# Nanobody mutations at the interface with Alba

The target was the DNA/RNA-binding protein Alba from Thermoproteota: MATEQTILVGKKPTTNYVIATVMAFNAGVKKVVLKARGAAISKAVSTAVMVRDRFLPGKVQIKDIKLLSDKVQGQGGRERTVAAIEVVLEMA

The starting nanobody, numbered sequentially along the chain, was: QVQLQESGGGLVQPGGSLRLSCAASGFTISNSVMSWVRQAPGEGREWVSAIFGRVDVTYYADSVKGRFTIARDNVKNTLYLLMDSLKSDDTAVYYCARHSGYNIFSDDNTIWGQGTQVTVSS

Predicted structure:
């Protein structure tokens, strides 16, 4: 049984990631890590706040936030550095 | 066999109330993700409400907040939608759904009922 699930936050609407997070907790996962790069960082933060405050009030905590530099392949195959975030949500 | 059967729809005046029922068979709703989805003529589907059964959390679309209540009776294995202060914009076919995947907005891994018509007309 998985105790942790990672969700990669991308181009879908914020609501999709919120619902996926709540469904993971409903399936018995205790810890969800939201990961995002670049422009998706705002959406990951919005997702975390909506889960904590709107969907699971009093039931979920934001336990950790990590700010990172990720390396991705850019145009022409050259490596680029982009900002990234990991937001850790846990059942209380 | 897994089945969902909606009932309780009908014709109602604006400001009126209805209670929709969804009887589930072939699975238990107590830990399931269940939803009500509506579709008006010529429109796309709208997720109206959902219940996340294990974590005991409810969701409501902004268009129905404060007017609709999702509920369940785990003994009768039945999902409800209590609809108050109905408006003409609420006119639609209302479907009960069970979701077993992580994307409730997809038909994949979703079991649908046959729908019940709600008409709000003066």
């Amino acid at each position: 049984m998985a105790t942790e699930q990672t969700i990669l936050v991308g181009k879908k609407p914020t609501t999709n990631y919120v619902i996926a997070t709540v469904m993971a907790f409903n399936a018995g996962v205790k810890k969800v890590v939201l990961k995002a790069r670049g422009a998706a960082i705002s959406k990951a933060v919005s997702t975390a706040v909506m889960v904590r405050d709107r969907f699971l009030p009093g039931k979920v905590q934001i336990k950790d936030i990590k700010l990172l530099s990720d390396k991705v392949q850019g145009q022409g195959g050259r490596e680029r550095t982009v900002a990234a975030i990991e937001v850790v949500l846990e059942m209380a | 066999q897994v089945q969902l059967q909606e009932s309780g729809g009908g014709l109602v005046q604006p400001g009126g109330s209805l209670r929709l029922s969804c009887a589930a068979s072939g699975f238990t709703i107590s830990n399931s993700v269940m939803s009500w989805v509506r579709q008006a003529p010529g429109e796309g589907r709208e997720w109206v409400s959902a219940i996340f059964g294990r974590v005991d959390v409810t969701y409501y679309a902004d268009s129905v907040k404060g007017r609709f209540t999702i509920a369940r009776d785990n003994v009768k294995n039945t999902l409800y939608l209590l609809m108050d202060s109905l408006k003409s914009d609420d006119t639609a076919v209302y479907y009960c759904a069970r979701h077993s995947g992580y994307n409730i907005f997809s038909d994949d891994n979703t079991i649908w009922g046959q729908g019940t018509q709600v008409t709000v007309s003066s």

Both the complexes and the binding outcomes were predicted by computation, not measured.

## CDR1 and the neighbouring loops

In round 1, the S32→A/S100→T form was predicted to perform better against Alba than the starting design, and it became the baseline. Binder position 32 in CDR1 only grazed target N26, with or without its hydroxyl, and position 100 in CDR3 had no lasting contact either way. Binder Y59 gained packing against target I19, but the mutated residues' own contacts did not explain the improvement.

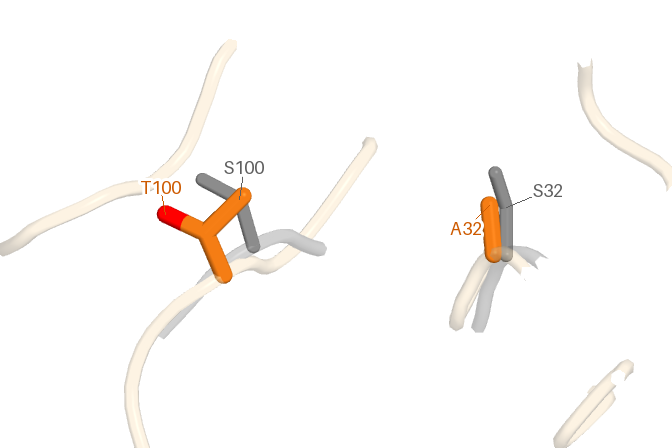
S32→A/S100→T, with old side chains gray and new ones orange; target residues, blue in close-ups, are too distant to appear here. Each close-up shows one of several predicted models, with close polar atoms joined by dashes; the text goes by what most predictions agree on, which may be fewer bonds.

In round 2, V33→T/G53→L/I104→M made the modelled binding far better, and all three were carried forward. Binder T33 kept valine's packing against target M23 and added a hydrogen bond to target N26, as suits a similarly shaped residue with a hydroxyl. Binder L53 in CDR2 kept the backbone bond to that asparagine, and M104 in CDR3 still lay against target I19 and M23. Binder A32 and R54 also gained hydrogen bonds to target N26, and the arginine reached target G28. The richer polar network plausibly helped, though no mutation could be credited alone.

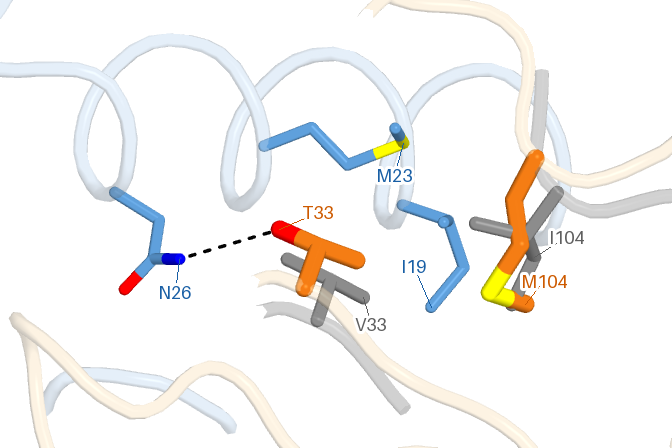
V33→T and I104→M beside target I19, M23 and N26.

## The CDR2 and CDR3 packing surface

Round 3 predicted that F52→Y/L53→V/F105→G would make binding far weaker than the baseline's. In the baseline, binder F52 covered target I19, V22, M23 and N26, L53 bonded through its backbone, and F105 rested on target N16 and I19. The variant could not be placed reliably. Adding a hydroxyl to one ring and deleting the other may have spoiled this largely nonpolar fit.

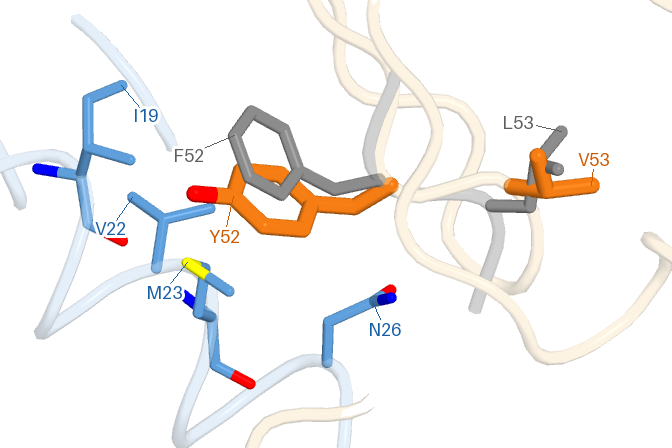
F52→Y and L53→V, laid onto the baseline pose, with target I19, V22, M23 and N26.

The A32→S/T33→V/F105→L form of round 4 performed far worse in the prediction. It undid two CDR1 mutations at positions that bonded to target N26, and replaced the ring beside target N16 and I19 with a branched chain. No dependable pose emerged to show which loss mattered.

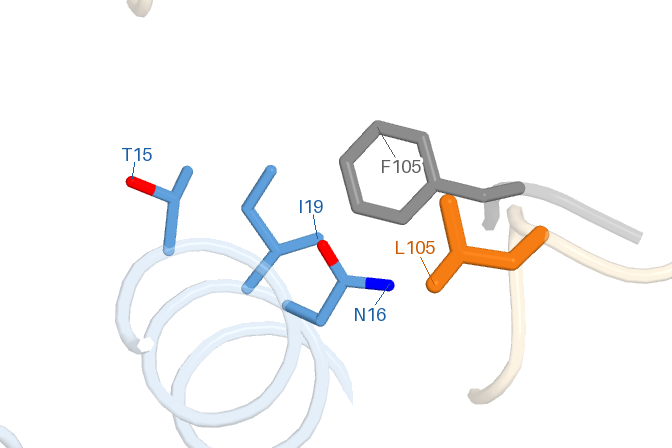
F105→L near target T15, N16 and I19.

In round 5, L53→Q/F105→Q made computed binding far worse. Binder Q53 kept the backbone bond to target N26, but the polar Q105 lost phenylalanine's hold on target N16 and I19. Binder N31, A32 and R54 also lost hydrogen bonds to target N26. New contacts, including a salt bridge from binder D62 to Alba's own R54, apparently did not compensate.

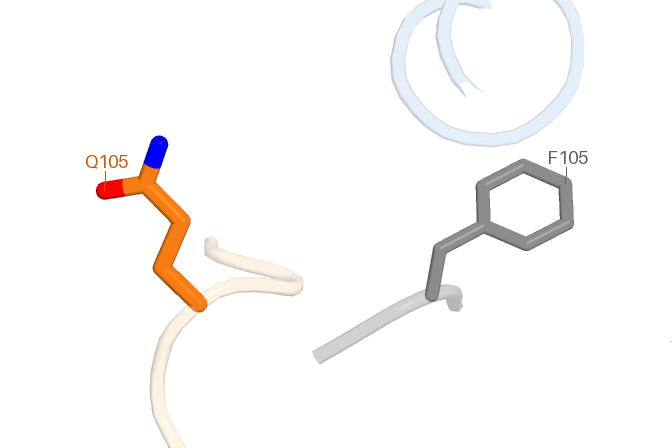
F105→Q, with the old binder laid onto the new pose and no target residue near enough to draw.

Round 6 indicated that A32→S/M104→I would make predicted binding far weaker. Binder A32 had bonded to target N26 through its backbone, and M104 had lain against target I19 and M23. Both mutations restored starting residues, yet the variant had no trustworthy pose, so contacts could not explain the drop.

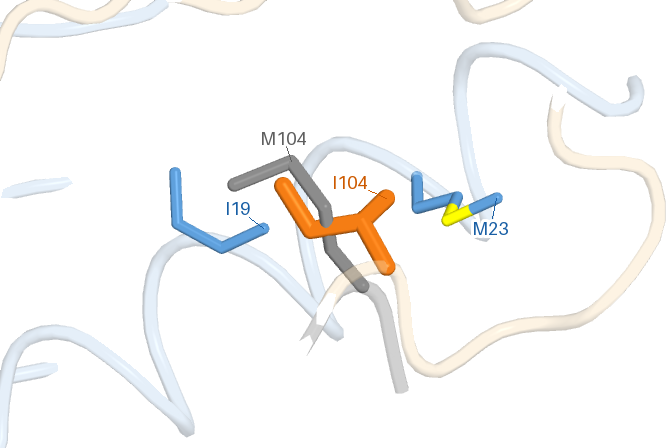
M104→I beside target I19 and M23.

In round 7, the F52→S/V57→W form was predicted to fall far below the baseline. Serine removed the binder's ring from the patch around target V22 and M23, while tryptophan put much more bulk where valine had met target F55 and L56. A cavity next to a crowded spot was a plausible cause, although the binding geometry remained uncertain.

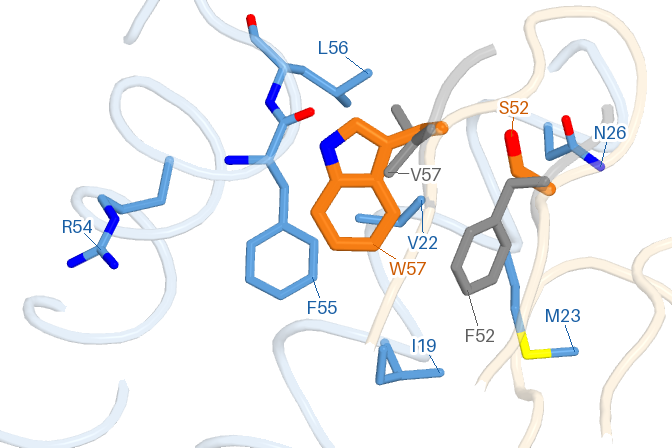
F52→S/V57→W, laid onto the baseline pose, with target I19, V22, M23, N26, R54, F55 and L56.

In round 8, R54→N/F105→V made the nanobody bind far worse in the model, and in a different pose. Binder R54 had engaged target N26 and G28, whereas N54 merely brushed target R54. Binder V105 met target N26 instead of N16 and I19, suggesting that the smaller pair could not support the original arrangement.

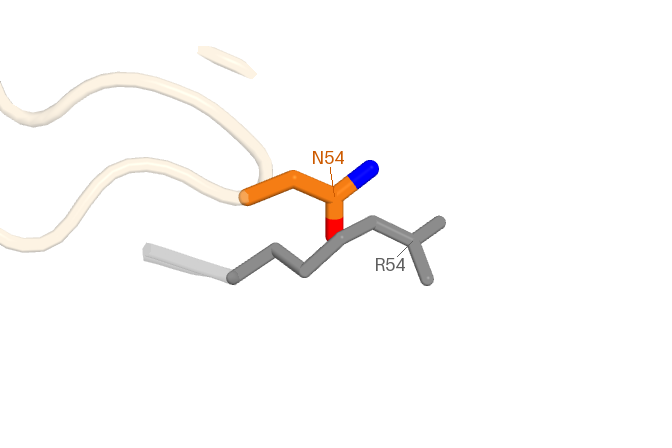
Binder R54→N, with the old binder laid onto the new pose and no target residue near enough to draw.

## Around target N26

Round 9 predicted that N31→T would make binding stronger, and it joined the baseline. Both residues at this CDR1 position made a backbone hydrogen bond to target N26, so the contacts did not explain the gain. Threonine branches close to the main chain and may have steadied the loop.

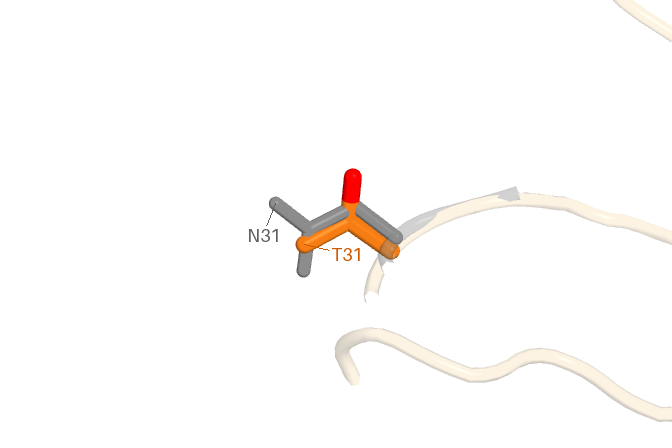
N31→T, with no target residue near enough to draw.

The T33→V/R54→P/V57→L form of round 10 was computed to perform far worse than this new baseline. Binder V33 lacked a hydroxyl to offer target N26, and L57 enlarged a side chain that had fitted against target V22, F55 and L56. Proline has no backbone NH and restricts loop shape, so it probably suited the hydrogen-bonded stretch of CDR2 poorly. No reliable pose was available to check this.

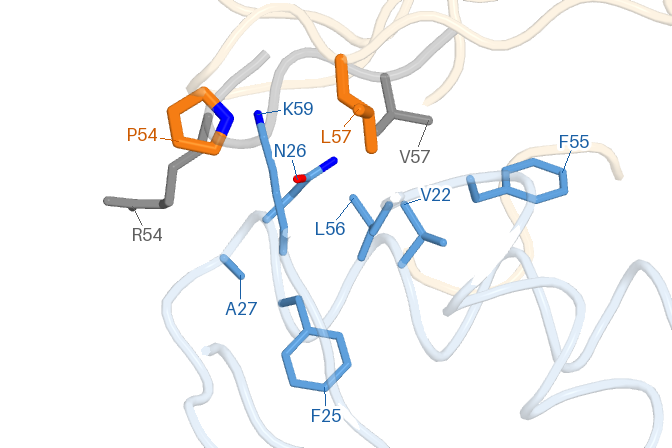
R54→P and V57→L with target V22, F25, N26, A27, F55, L56 and K59.

In round 11, V55→L/H99→V made predicted binding far worse. Binder L55 still touched target F25, N26 and L56 but lost the backbone bond to target K59. Binder V99 packed against target M23, which histidine had only skimmed. Meanwhile, binder Y102 lost that methionine and binder V57 lost target V22 and F55, so the new side chains may have displaced their neighbours.

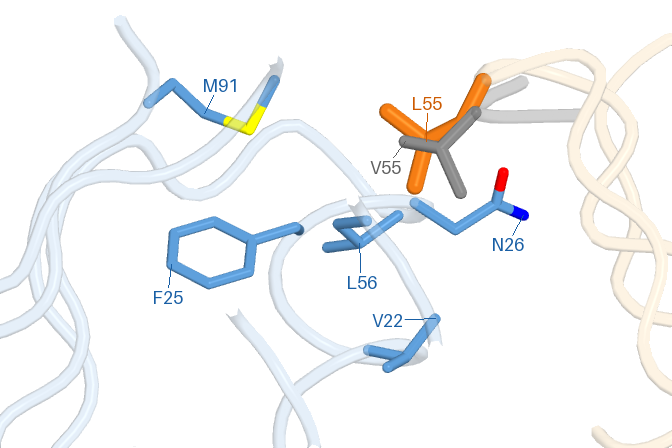
V55→L among target V22, F25, N26, L56 and M91.

## The aromatic contacts and their neighbours

By the round 12 prediction, F52→D/F105→Y would make binding far weaker. Aspartate put a charge where the binder's ring had covered target I19, V22 and M23, and burying an unpaired charge is generally costly. Tyrosine added a hydroxyl to the ring that had met target N16 and I19. The model settled on no convincing pose.

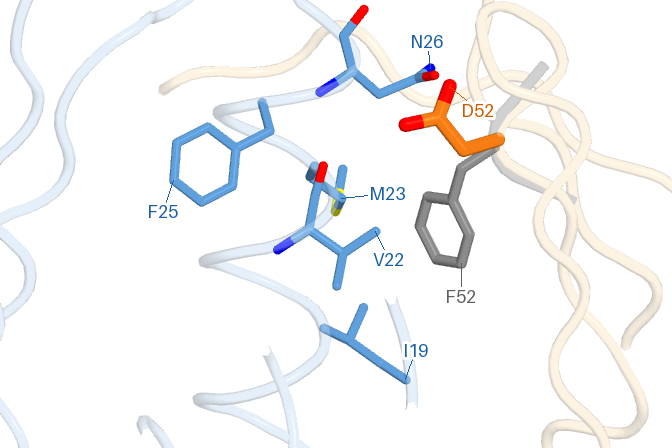
F52→D, laid onto the baseline pose, with target I19, V22, M23, F25 and N26.

In round 13, the R54→K/H99→F/Y102→R form fared far worse than the baseline in the model. Binder K54 lost arginine's contact with target G28 and its bond to the target N26 backbone. Binder R102 touched target A27 instead of Q5, M23 and A24. Binder F99 gained packing against target M23 as binder T33 lost it, and T31 and A32 lost their bonds to target N26. The added packing seemingly could not replace CDR1's grip.

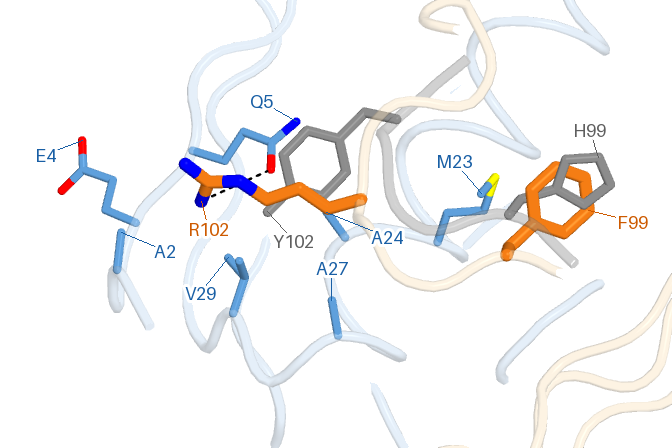
H99→F and Y102→R with target A2, E4, Q5, M23, A24, A27 and V29.

In round 14, A32→S/R54→K made expected binding far worse. Binder T31 and S32 lost their backbone bonds to target N26, and K54 again made only some of arginine's contacts despite keeping its charge. The salt bridge from binder D62 to target R54 reappeared without rescuing the variant.

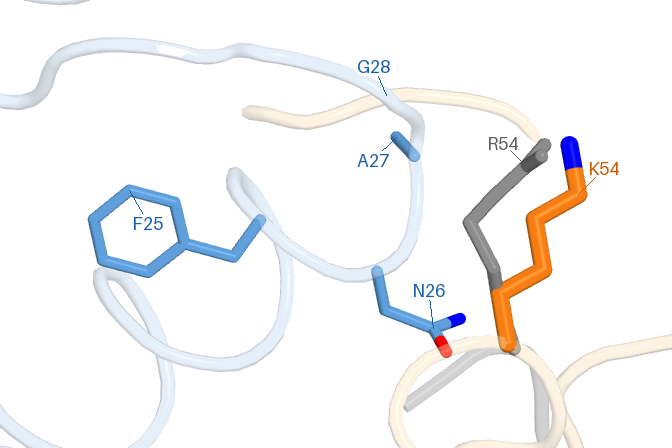
R54→K beside target F25, N26, A27 and G28.

Round 15 predicted that A32→S/Y102→L/M104→I would make binding far weaker. Yet binder S32 still bonded to target N26, L102 still met target Q5, M23 and A24, and I104 still met target I19 and M23. Only the contact between binder Y59 and target T15 disappeared, which hardly explained so large a drop.

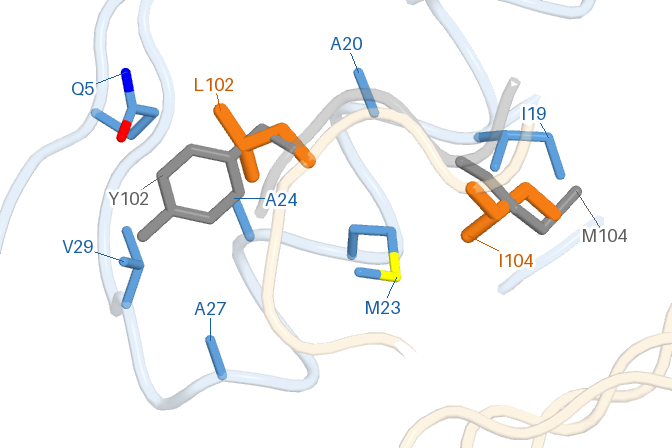
Y102→L and M104→I with target Q5, I19, A20, M23, A24, A27 and V29.

## CDR2 against the target helices

The V55→Q form of round 16 was predicted to perform far worse than the baseline. Binder V55 had nestled against target F25, N26 and L56, with backbone bonds to target N26 and K59, whereas the variant had no dependable pose. As the longer leucine had also appeared in a losing variant, this site probably wanted a side chain that was both compact and nonpolar.

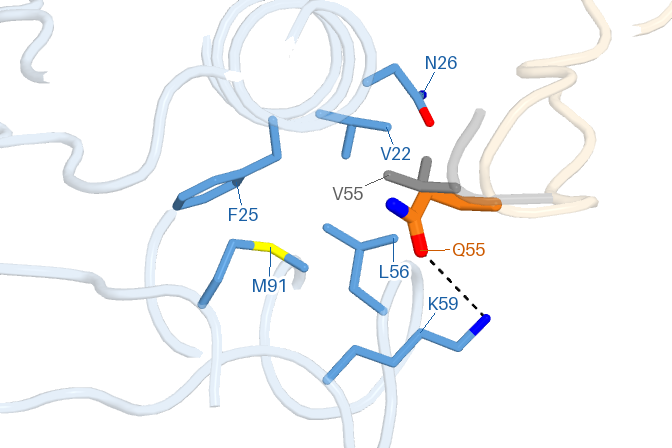
V55→Q among target V22, F25, N26, L56, K59 and M91.

In round 17, A32→S/F52→R made computed binding far worse. Alongside the CDR1 reversion, it put a long, charged side chain where binder F52 had covered a mostly hydrophobic helix face. That was a likely mismatch, but the new contacts could not be established.

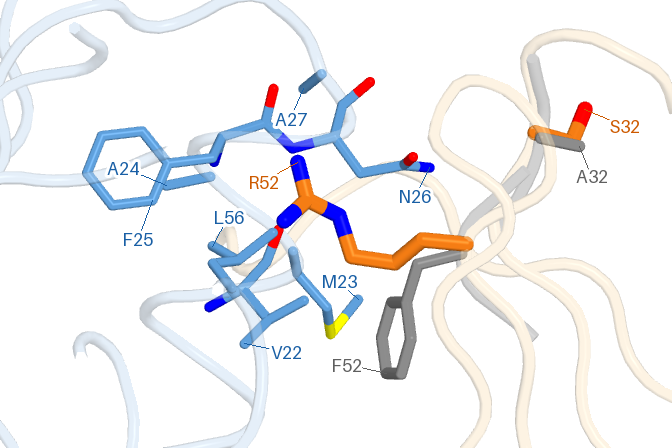
A32→S/F52→R, laid onto the baseline pose, with target V22 through A27 and L56.

According to round 18, F52→G/F105→Y would make predicted binding far weaker. Glycine left the binder no side chain to cover target V22 and M23 from position 52, and tyrosine again made position 105 more polar. The pose was uncertain, and the two effects could not be separated.

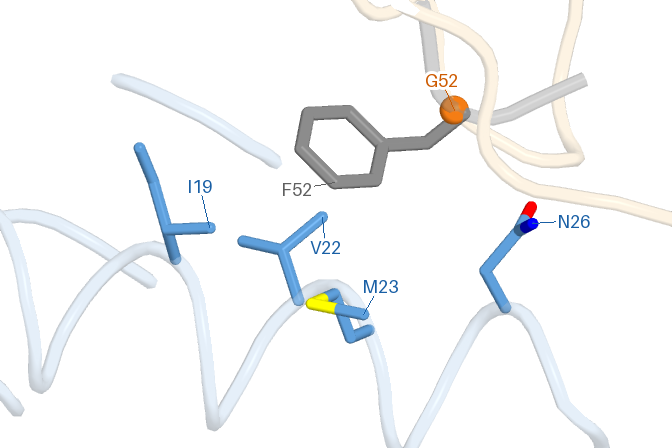
F52→G, laid onto the baseline pose, with target I19, V22, M23 and N26.

In round 19, the F52→I/Y102→E/F105→V form came out far below the baseline in the prediction. It removed binder rings that had spanned the target helix from N16 to N26, and no credible pose remained. Isoleucine and valine kept the nonpolar character with less surface, while glutamate brought charge to a position that had faced target M23 and A24.

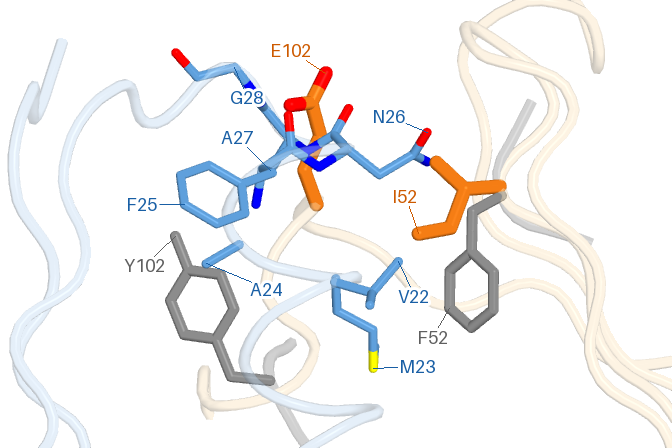
F52→I and Y102→E, laid onto the baseline pose, with target V22 through G28.

## The interface as a whole

The best design was the round 9 baseline, carrying N31→T/S32→A/V33→T/G53→L/S100→T/I104→M. It was predicted to bind far better than the start, with a confidently modelled interface.

Its sequence was: QVQLQESGGGLVQPGGSLRLSCAASGFTISTATMSWVRQAPGEGREWVSAIFLRVDVTYYADSVKGRFTIARDNVKNTLYLLMDSLKSDDTAVYYCARHTGYNMFSDDNTIWGQGTQVTVSS

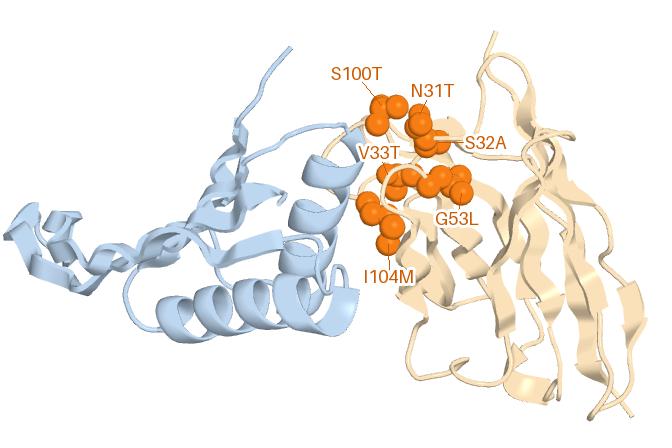
The whole final complex, with Alba pale blue, the nanobody pale orange and side chains that differ from the start as orange spheres.

The predictions favored a binder that surrounded target N26 with hydrogen bonds. These came from the backbone at binder positions 31, 32 and 53 to 55, supplemented by a small hydroxyl-bearing residue at 33 and arginine at 54. Threonine at 31 was the only gain shown in isolation.

Around that polar centre, they favored nonpolar cover for target I19, V22, M23, F25, F55 and L56. The binder supplied it with aromatic F52, Y59, Y102 and F105, compact V55 and V57, and flexible M104.

They disfavored glutamine at binder position 55, and every combination that replaced F52, R54, Y102 or F105, enlarged V55 or V57, or restored S32. Those mutations came in groups, so their individual costs remained uncertain. Extra contacts elsewhere never produced a predicted gain when CDR1's bonds to target N26 were lost.